# Designing a minibinder for a GspE N-terminal domain-containing protein

The target was the type II secretion system protein GspE N-terminal domain-containing protein from Marispirochaeta.

Target sequence: MKKKRVPIGKFLVARGLLSVEEERAVAEEQKNLDEDDYEAFGRIAVRKGFITAEAVKEAMKERSRLEKNA

Starting binder: SESPIEIVDDLLNLILFSVESKNALKQIDELIKELKKMAKKSKEARKALRRLVKTLEKIKLSPPQEKIYKKIRKIYLEVEEEAKKKNNQ

In silico complex, binder last:
Amino acid sequence: MKKKRVPIGKFLVARGLLSVEEERAVAEEQKNLDEDDYEAFGRIAVRKGFITAEAVKEAMKERSRLEKNA
Amino acid sequence: SESPIEIVDDLLNLILFSVESKNALKQIDELIKELKKMAKKSKEARKALRRLVKTLEKIKLSPPQEKIYKKIRKIYLEVEEEAKKKNNQ
């Protein structure tokens, strides 16, 4: 059975770096973006001030490390 | 399995935040291959690929990010040209 990648927002919540409410807010904004103005989850979260770019970078590194053996 | 837009968001986050990670670079390559395969068979996936290209072209990219963007852009242009030929038959 193929492992599904953990969505970045859920991963950040699981790591305690983003609250459930913050994850919901970023996801809602991303869903409502214009077709030509799409923005990555991590960039929205940083722009909204919920998490720093450095924290996202470290979390993404850990996420990729954990998923390499999937 | 992941939808085309979920793959695009994964790619964007990996490219923008993780290009210095060997594990992330491998995952980026795998996702690009998966998205290309989907885009050859699906208009939805082709639109998602277009969105990925347009999003990256608006961002000031570092050299390793730019290299990845150019690869993705080339794939998009190839997929679009193949779709155009089919419509003109």
């Amino acid at each position: 059975m193929k492992k599904k990648r953990v969505p970045i927002g859920k991963f950040l919540v699981a790591r305690g770096l983003l609250s459930v409410e913050e994850e919901r807010a970023v996801a809602e904004e991303q869903k409502n973006l214009d077709e030509d103005d799409y923005e990555a989850f991590g960039r929205i979260a940083v722009r909204k001030g919920f998490i720093t770019a450095e924290a996202v970078k470290e979390a993404m590194k850990e996420r990729s490390r954990l998923e390499k053996n999937a | 399995s992941e939808s085309p837009i979920e793959i695009v968001d994964d790619l964007l986050n990996l490219i923008l935040f993780s290009v210095e990670s060997k594990n992330a670079l491998k995952q980026i390559d795998e996702l690009i291959k998966e998205l290309k395969k989907m885009a050859k068979k699906s208009k939805e996936a082709r639109k998602a690929l277009r969105r990925l290209v347009k999003t990256l072209e608006k961002i000031k990219l570092s050299p390793p990010q730019e290299k990845i963007y150019k690869k993705i852009r080339k794939i998009y242009l190839e997929v679009e040209e193949e779709a155009k030929k089919k419509n003109n038959q």

All structures and outcomes here were computed, and none was tested by experiment.

## Binder position 17 and the periphery

The first trial, F17E, made the binder far less likely to bind, by the model. Binder F17, on helix 1, had rested against target G42, R43, A53, V56, K57 and M60, and with glutamate the complex could no longer be placed reliably. A carboxylate was probably a poor substitute for a ring on this largely nonpolar surface.

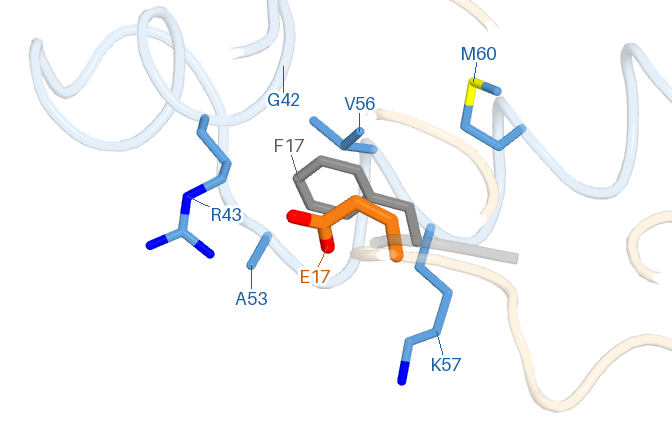
F17E beside target G42, R43, A53, V56, K57 and M60, with the old side chain gray, the new one orange and target residues blue. Here and below, any dashes link polar atoms that lie close in one sampled model; the text follows the consensus of the predictions, so the two can differ.

S21D came out ahead in the prediction and became the baseline. This loop serine had grazed target S64, and the aspartate brushed K61 as well. Elsewhere, binder D10 gained a salt bridge to target R5, and binder R51 a hydrogen bond to the target's D34 backbone. Negative charge near a lysine may have helped, though the local contacts were too faint to settle it.

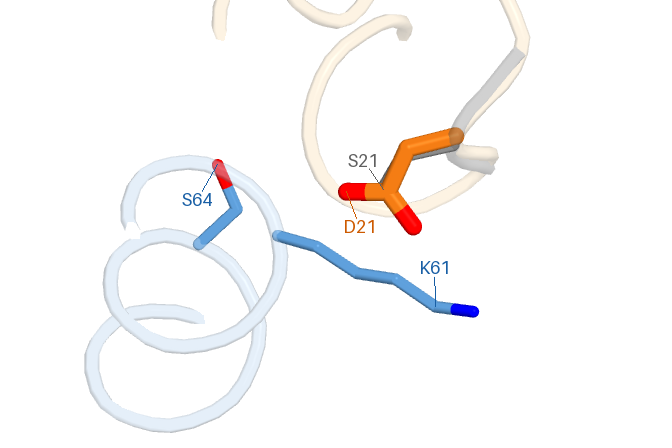
S21D with target K61 and S64.

P64A left the modelled interaction about as strong as before and was not kept. Neither residue at this helix 4 position engaged the target. Binder T55 lost its hydrogen bond to the target's Y38 backbone, at no apparent cost.

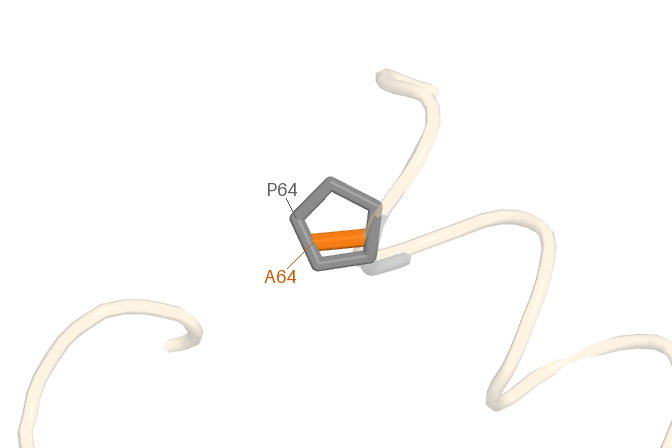
P64A, with no target residue near enough to draw.

## Helices 1 and 3 around target Y38

N13E was expected to hurt badly. Binder N13 had hydrogen-bonded to the target's G42 backbone and leaned on M60. Glutamate kept these contacts, added I8 and A40, and bonded to the F41 backbone. However, binder D9 exchanged its bonds to that same backbone and to target Q30 for one to Y38, while binder I5 lost hold of Y38. The longer, charged side chain seems to have displaced its neighbours' interactions.

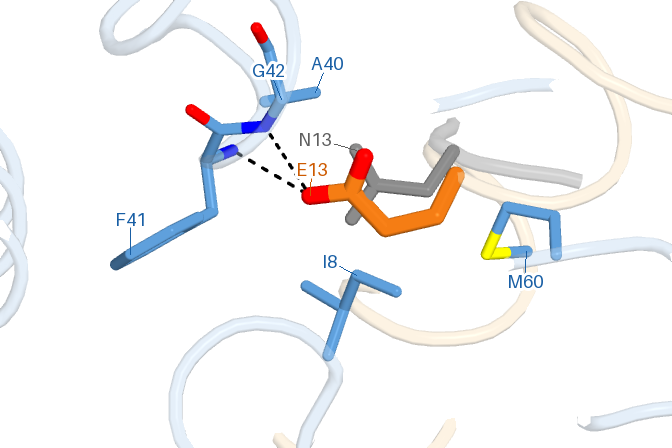
N13E among target I8, A40, F41, G42 and M60.

With D10E/S18M/K47R/R51I the modelled interaction got stronger, and all four mutations entered the baseline. Binder E10 kept the salt bridges to target R5 and R63 and also lay along R5. Binder M18 settled against target K57, M60 and K61, which serine had hardly reached. On helix 3, R47 formed a salt bridge to target E35, while I51 gave up arginine's backbone hydrogen bonds but stayed against target E35 and Y38. Better packing and charge pairing plausibly contributed, but no single mutation could be credited.

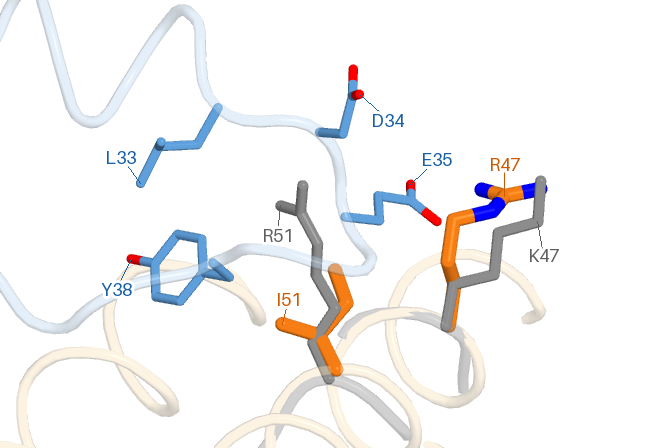
R51I and K47R with target L33, D34, E35 and Y38.

L12F fell far behind the baseline in the prediction. Binder L12 had sat against target Y38 and A40, and phenylalanine touched both plus E39. The contacts did not explain the drop, although the ring may have been too bulky for the space.

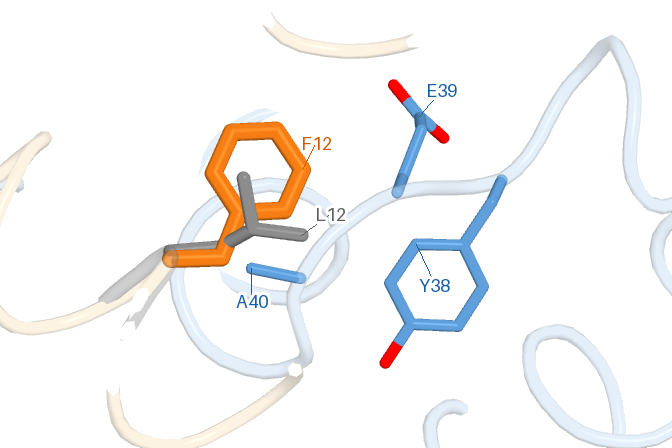
L12F against target Y38, E39 and A40.

## The patch around target V56 and its rim

E10L/F17H/R47K/T55A greatly weakened the modelled interaction. Binder L10 could not form salt bridges to target R5 and R63. Binder H17 kept target V56 and touched K57 and M60, but lost G42, R43, V46 and A53. Binder K47 preserved the bridge to target E35, and position 55 remained marginal. Positions 10 and 17 were the likeliest culprits, though the trial could not separate them.

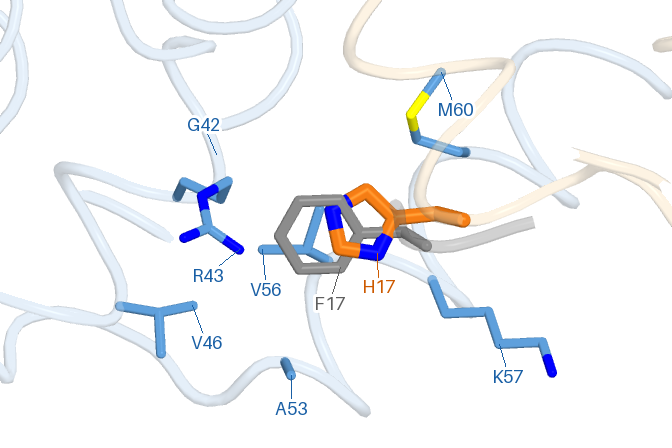
F17H with target G42, R43, V46, A53, V56, K57 and M60.

V19P made no clear difference to the prediction and was set aside. This binder loop position had no lasting contact with the target either way, although neighbouring M18 slipped off target K57.

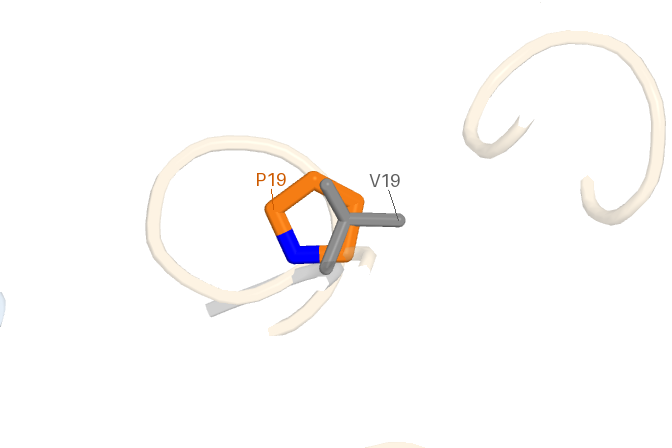
V19P, with no target residue within drawing range.

After F17L, the design was much less likely to bind, by the model. The binder's ring had spanned target G42, R43, V46, A53 and V56, whereas leucine held only V56. Hydrophobicity alone was evidently not enough, and the site appeared to need phenylalanine's broad, flat shape.

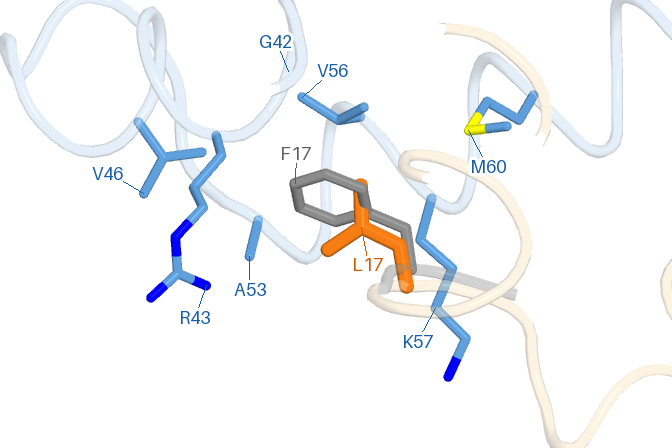
F17L beside target G42, R43, V46, A53, V56, K57 and M60.

L16I came out level with the baseline, which stayed unchanged. Both isomers only skimmed target A40 and R43, so branching probably mattered little here. Binder I59 lost contact with target R43 without a visible penalty.

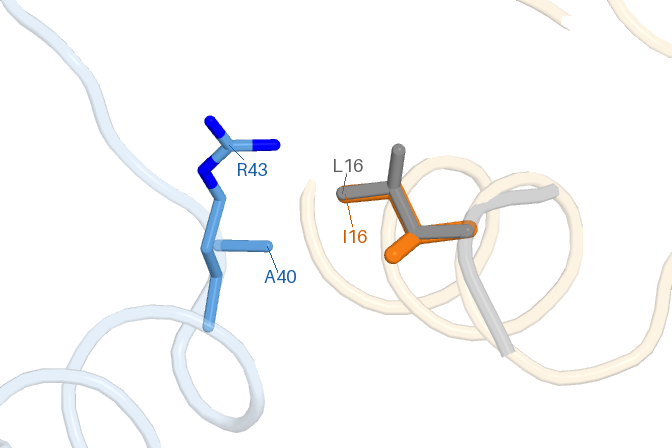
L16I near target A40 and R43.

F17V/Q27D/R47Q/T55I was expected to hurt severely. No dependable binding arrangement emerged, so the new contacts could not be read. The mutations replaced the binder's F17 ring, the Q27 that bonded to target S64, the R47 that paired with target E35, and the marginal T55. Losing the ring could have sufficed, given the earlier single mutations there, but it was not isolated here.

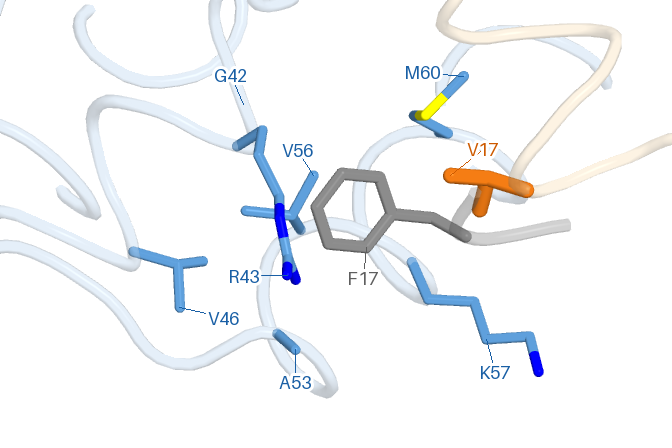
F17V with target G42, R43, V46, A53, V56, K57 and M60.

## Target R5, R63 and the outlying charges

E10D/L16I/N23I/E81A was expected neither to help nor to hurt and was not adopted. Binder D10 retained the bridge to target R63 but lost R5. Binder I16 met target R43, binder I23 met target S64 and K68, and position 81 stayed out of contact. The shorter acid seemed adequate, unless the new packing masked a cost.

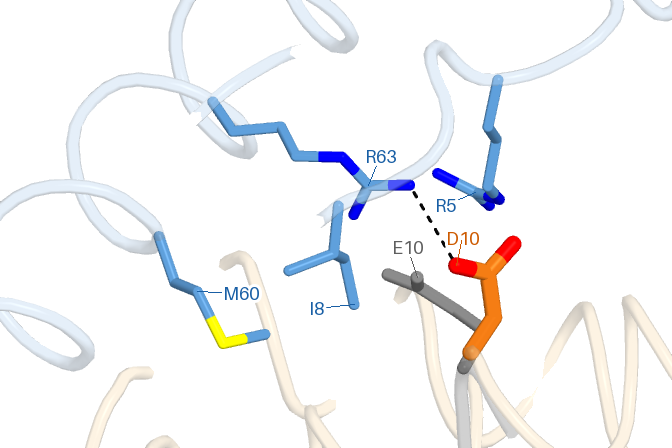
E10D with target R5, I8, M60 and R63.

E6K/E10Y/N13G/L14E came out behind in the prediction. Binder Y10 lay against target R5 and R63 and hydrogen-bonded to E67, but the salt bridges were gone. Binder G13 lost the bond to the target's G42 backbone, and binder E14 traded packing against target M60 for a bridge to R63. Position 6 made no contact. That replacement bridge may have softened the losses, though the effects could not be untangled.

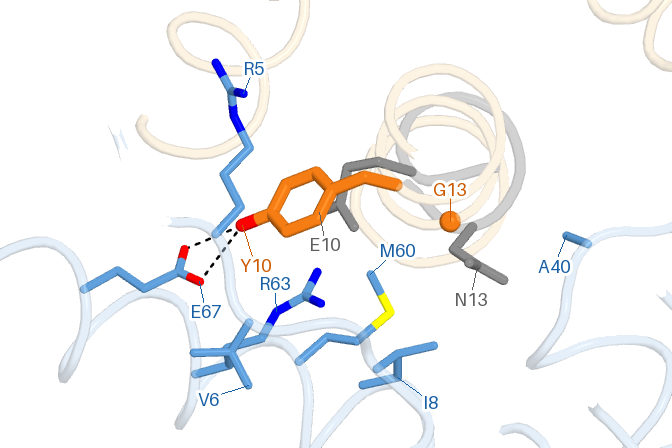
E10Y and N13G with target R5, V6, I8, A40, M60, R63 and E67.

With E20Y the modelled interaction held steady, and so did the baseline. The binder's loop glutamate had only brushed target K57, and tyrosine found no lasting partner, so little was at stake.

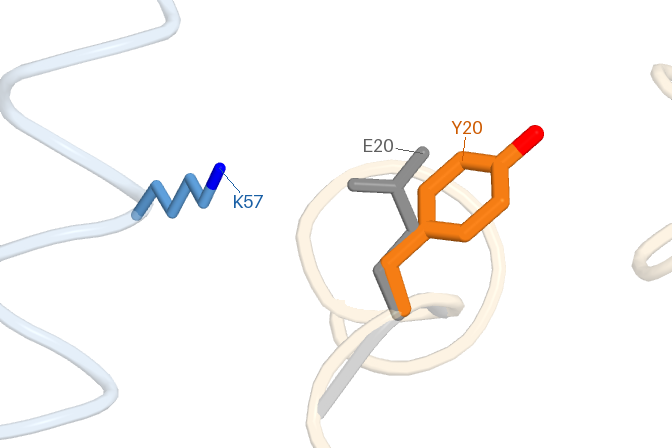
E20Y near target K57.

E10V made the modelled interaction far weaker. Binder V10 still touched target R5, but the bridges to R5 and R63 vanished, as did the bond from binder Q27 to target S64. As a lone mutation, it gave the clearest sign that these arginines favored an acidic partner over nonpolar contact.

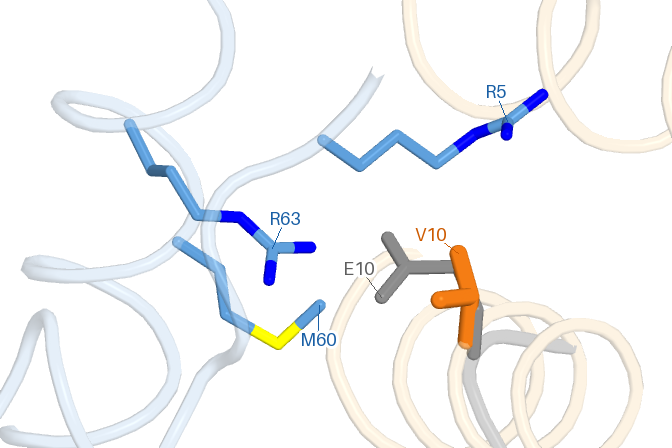
E10V with target R5, M60 and R63.

R50H left the binder about as likely to bind, by the model, and was not carried forward. Binder R50's bridge to target E35 disappeared, while binder K54 gained one to target D36. With binder R47 also available to E35, this acidic loop seemed to have interchangeable partners.

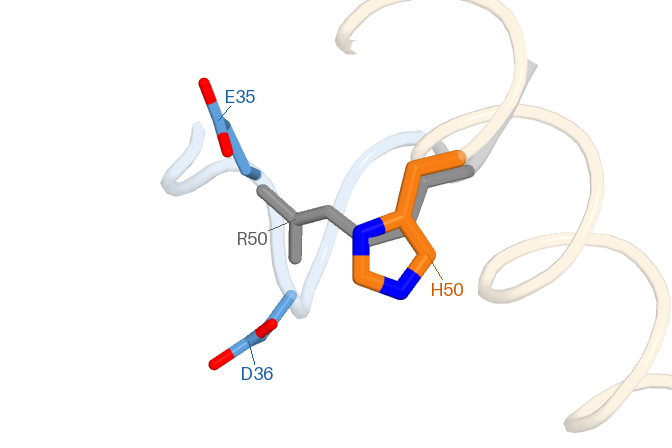
R50H near target E35 and D36.

S1G/E2K/E10R/T55I ended far behind in the prediction. Binder R10 put positive charge beside target R5 and R63, despite finding a bridge to E67. Binder K2 touched target R5 but lost glutamate's salt bridge to it. Binder I55 leaned on target Y38, and position 1 stayed free. Charge reversal was the probable cause, although the mutations were only tested together.

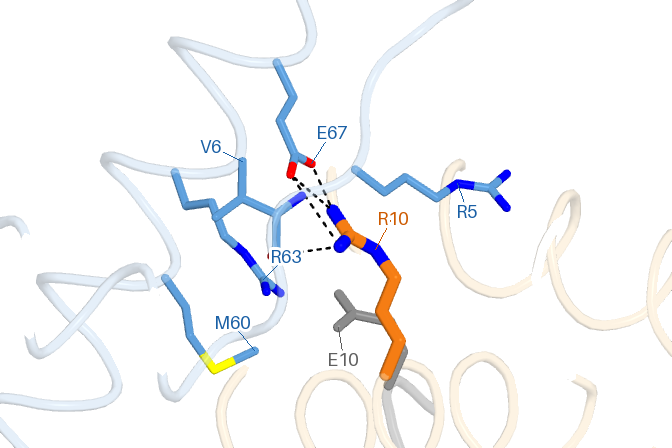
E10R among target R5, V6, M60, R63 and E67.

## Helix 2 and the neighbouring loops

E10D/M18S/Q27E/I59L tied with the baseline in the prediction and did not replace it. Binder D10 again bridged only to target R63, while S18 and L59 lost most of their predecessors' packing. Binder E27 kept the bond to target S64 and gained a bridge to R5, though it sat near the like-charged E67. Binder E30 also paired with target R5, so gains may have offset losses.

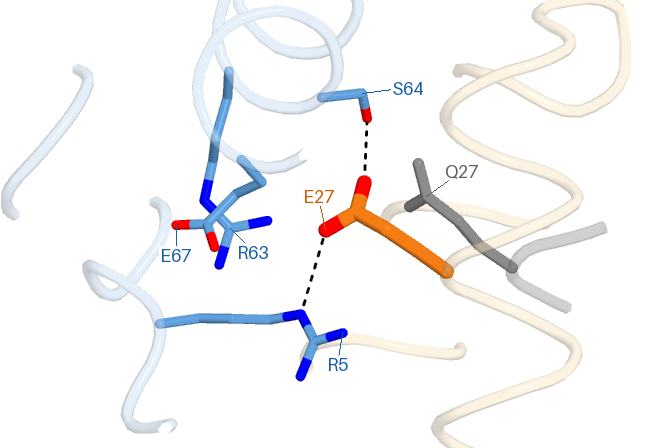
Q27E with target R5, R63, S64 and E67.

For L16Q/M18V/Q27D/E30A, the modelled interaction was essentially unchanged, and the baseline stood. Binder Q16 rested on target R43, and binder V18 kept target K57 and M60 but not K61. Binder D27 lost the bond to target S64 and lay near the acidic E67, while position 30 made no contact. These edge positions appeared tolerant, at least in combination.

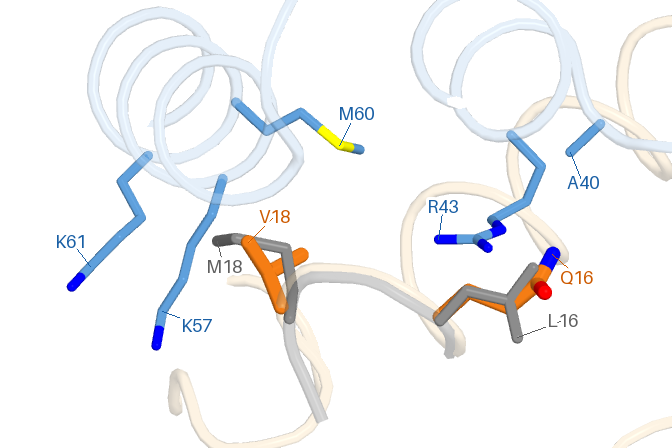
M18V and L16Q with target A40, R43, K57, M60 and K61.

## What the target wants

The best design overall was the starting binder with D10E/S18M/S21D/K47R/R51I. It came out ahead of the start in the prediction, with a confidently modelled interface.

Final binder: SESPIEIVDELLNLILFMVEDKNALKQIDELIKELKKMAKKSKEARRALRILVKTLEKIKLSPPQEKIYKKIRKIYLEVEEEAKKKNNQ

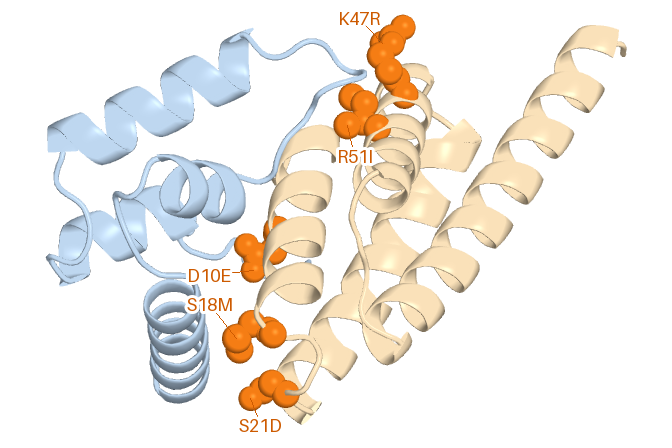
The whole final complex, with the target pale blue, the binder pale orange and side chains that differ from the start as orange spheres.

The predictions favored an interface carried by binder helix 1. Position 17 needed phenylalanine across target G42, R43, V46, A53 and V56, and every design without it fell far behind. Position 10 needed an acid facing target R63 and R5, with glutamate retained and aspartate apparently acceptable. Leucine suited position 12, against target Y38 and A40. Asparagine suited position 13, where it bonded to the target's G42 backbone and left binder D9 its bonds to target Q30 and F41.

Around that core, the model favored aspartate at binder position 21. It also favored a set of mutations that included M18 near target M60, R47 facing target E35 and I51 against target Y38, though their separate worth remained unknown. Binder positions 16, 19, 20, 50 and 64 each accepted a substitution with little predicted effect.

The changes to avoid, by these predictions, were a smaller or polar side chain at binder position 17, a nonpolar or positive one at 10, a bulky ring at 12 and glutamate at 13. At those last two positions, touching more of the target still came with a much weaker modelled interaction.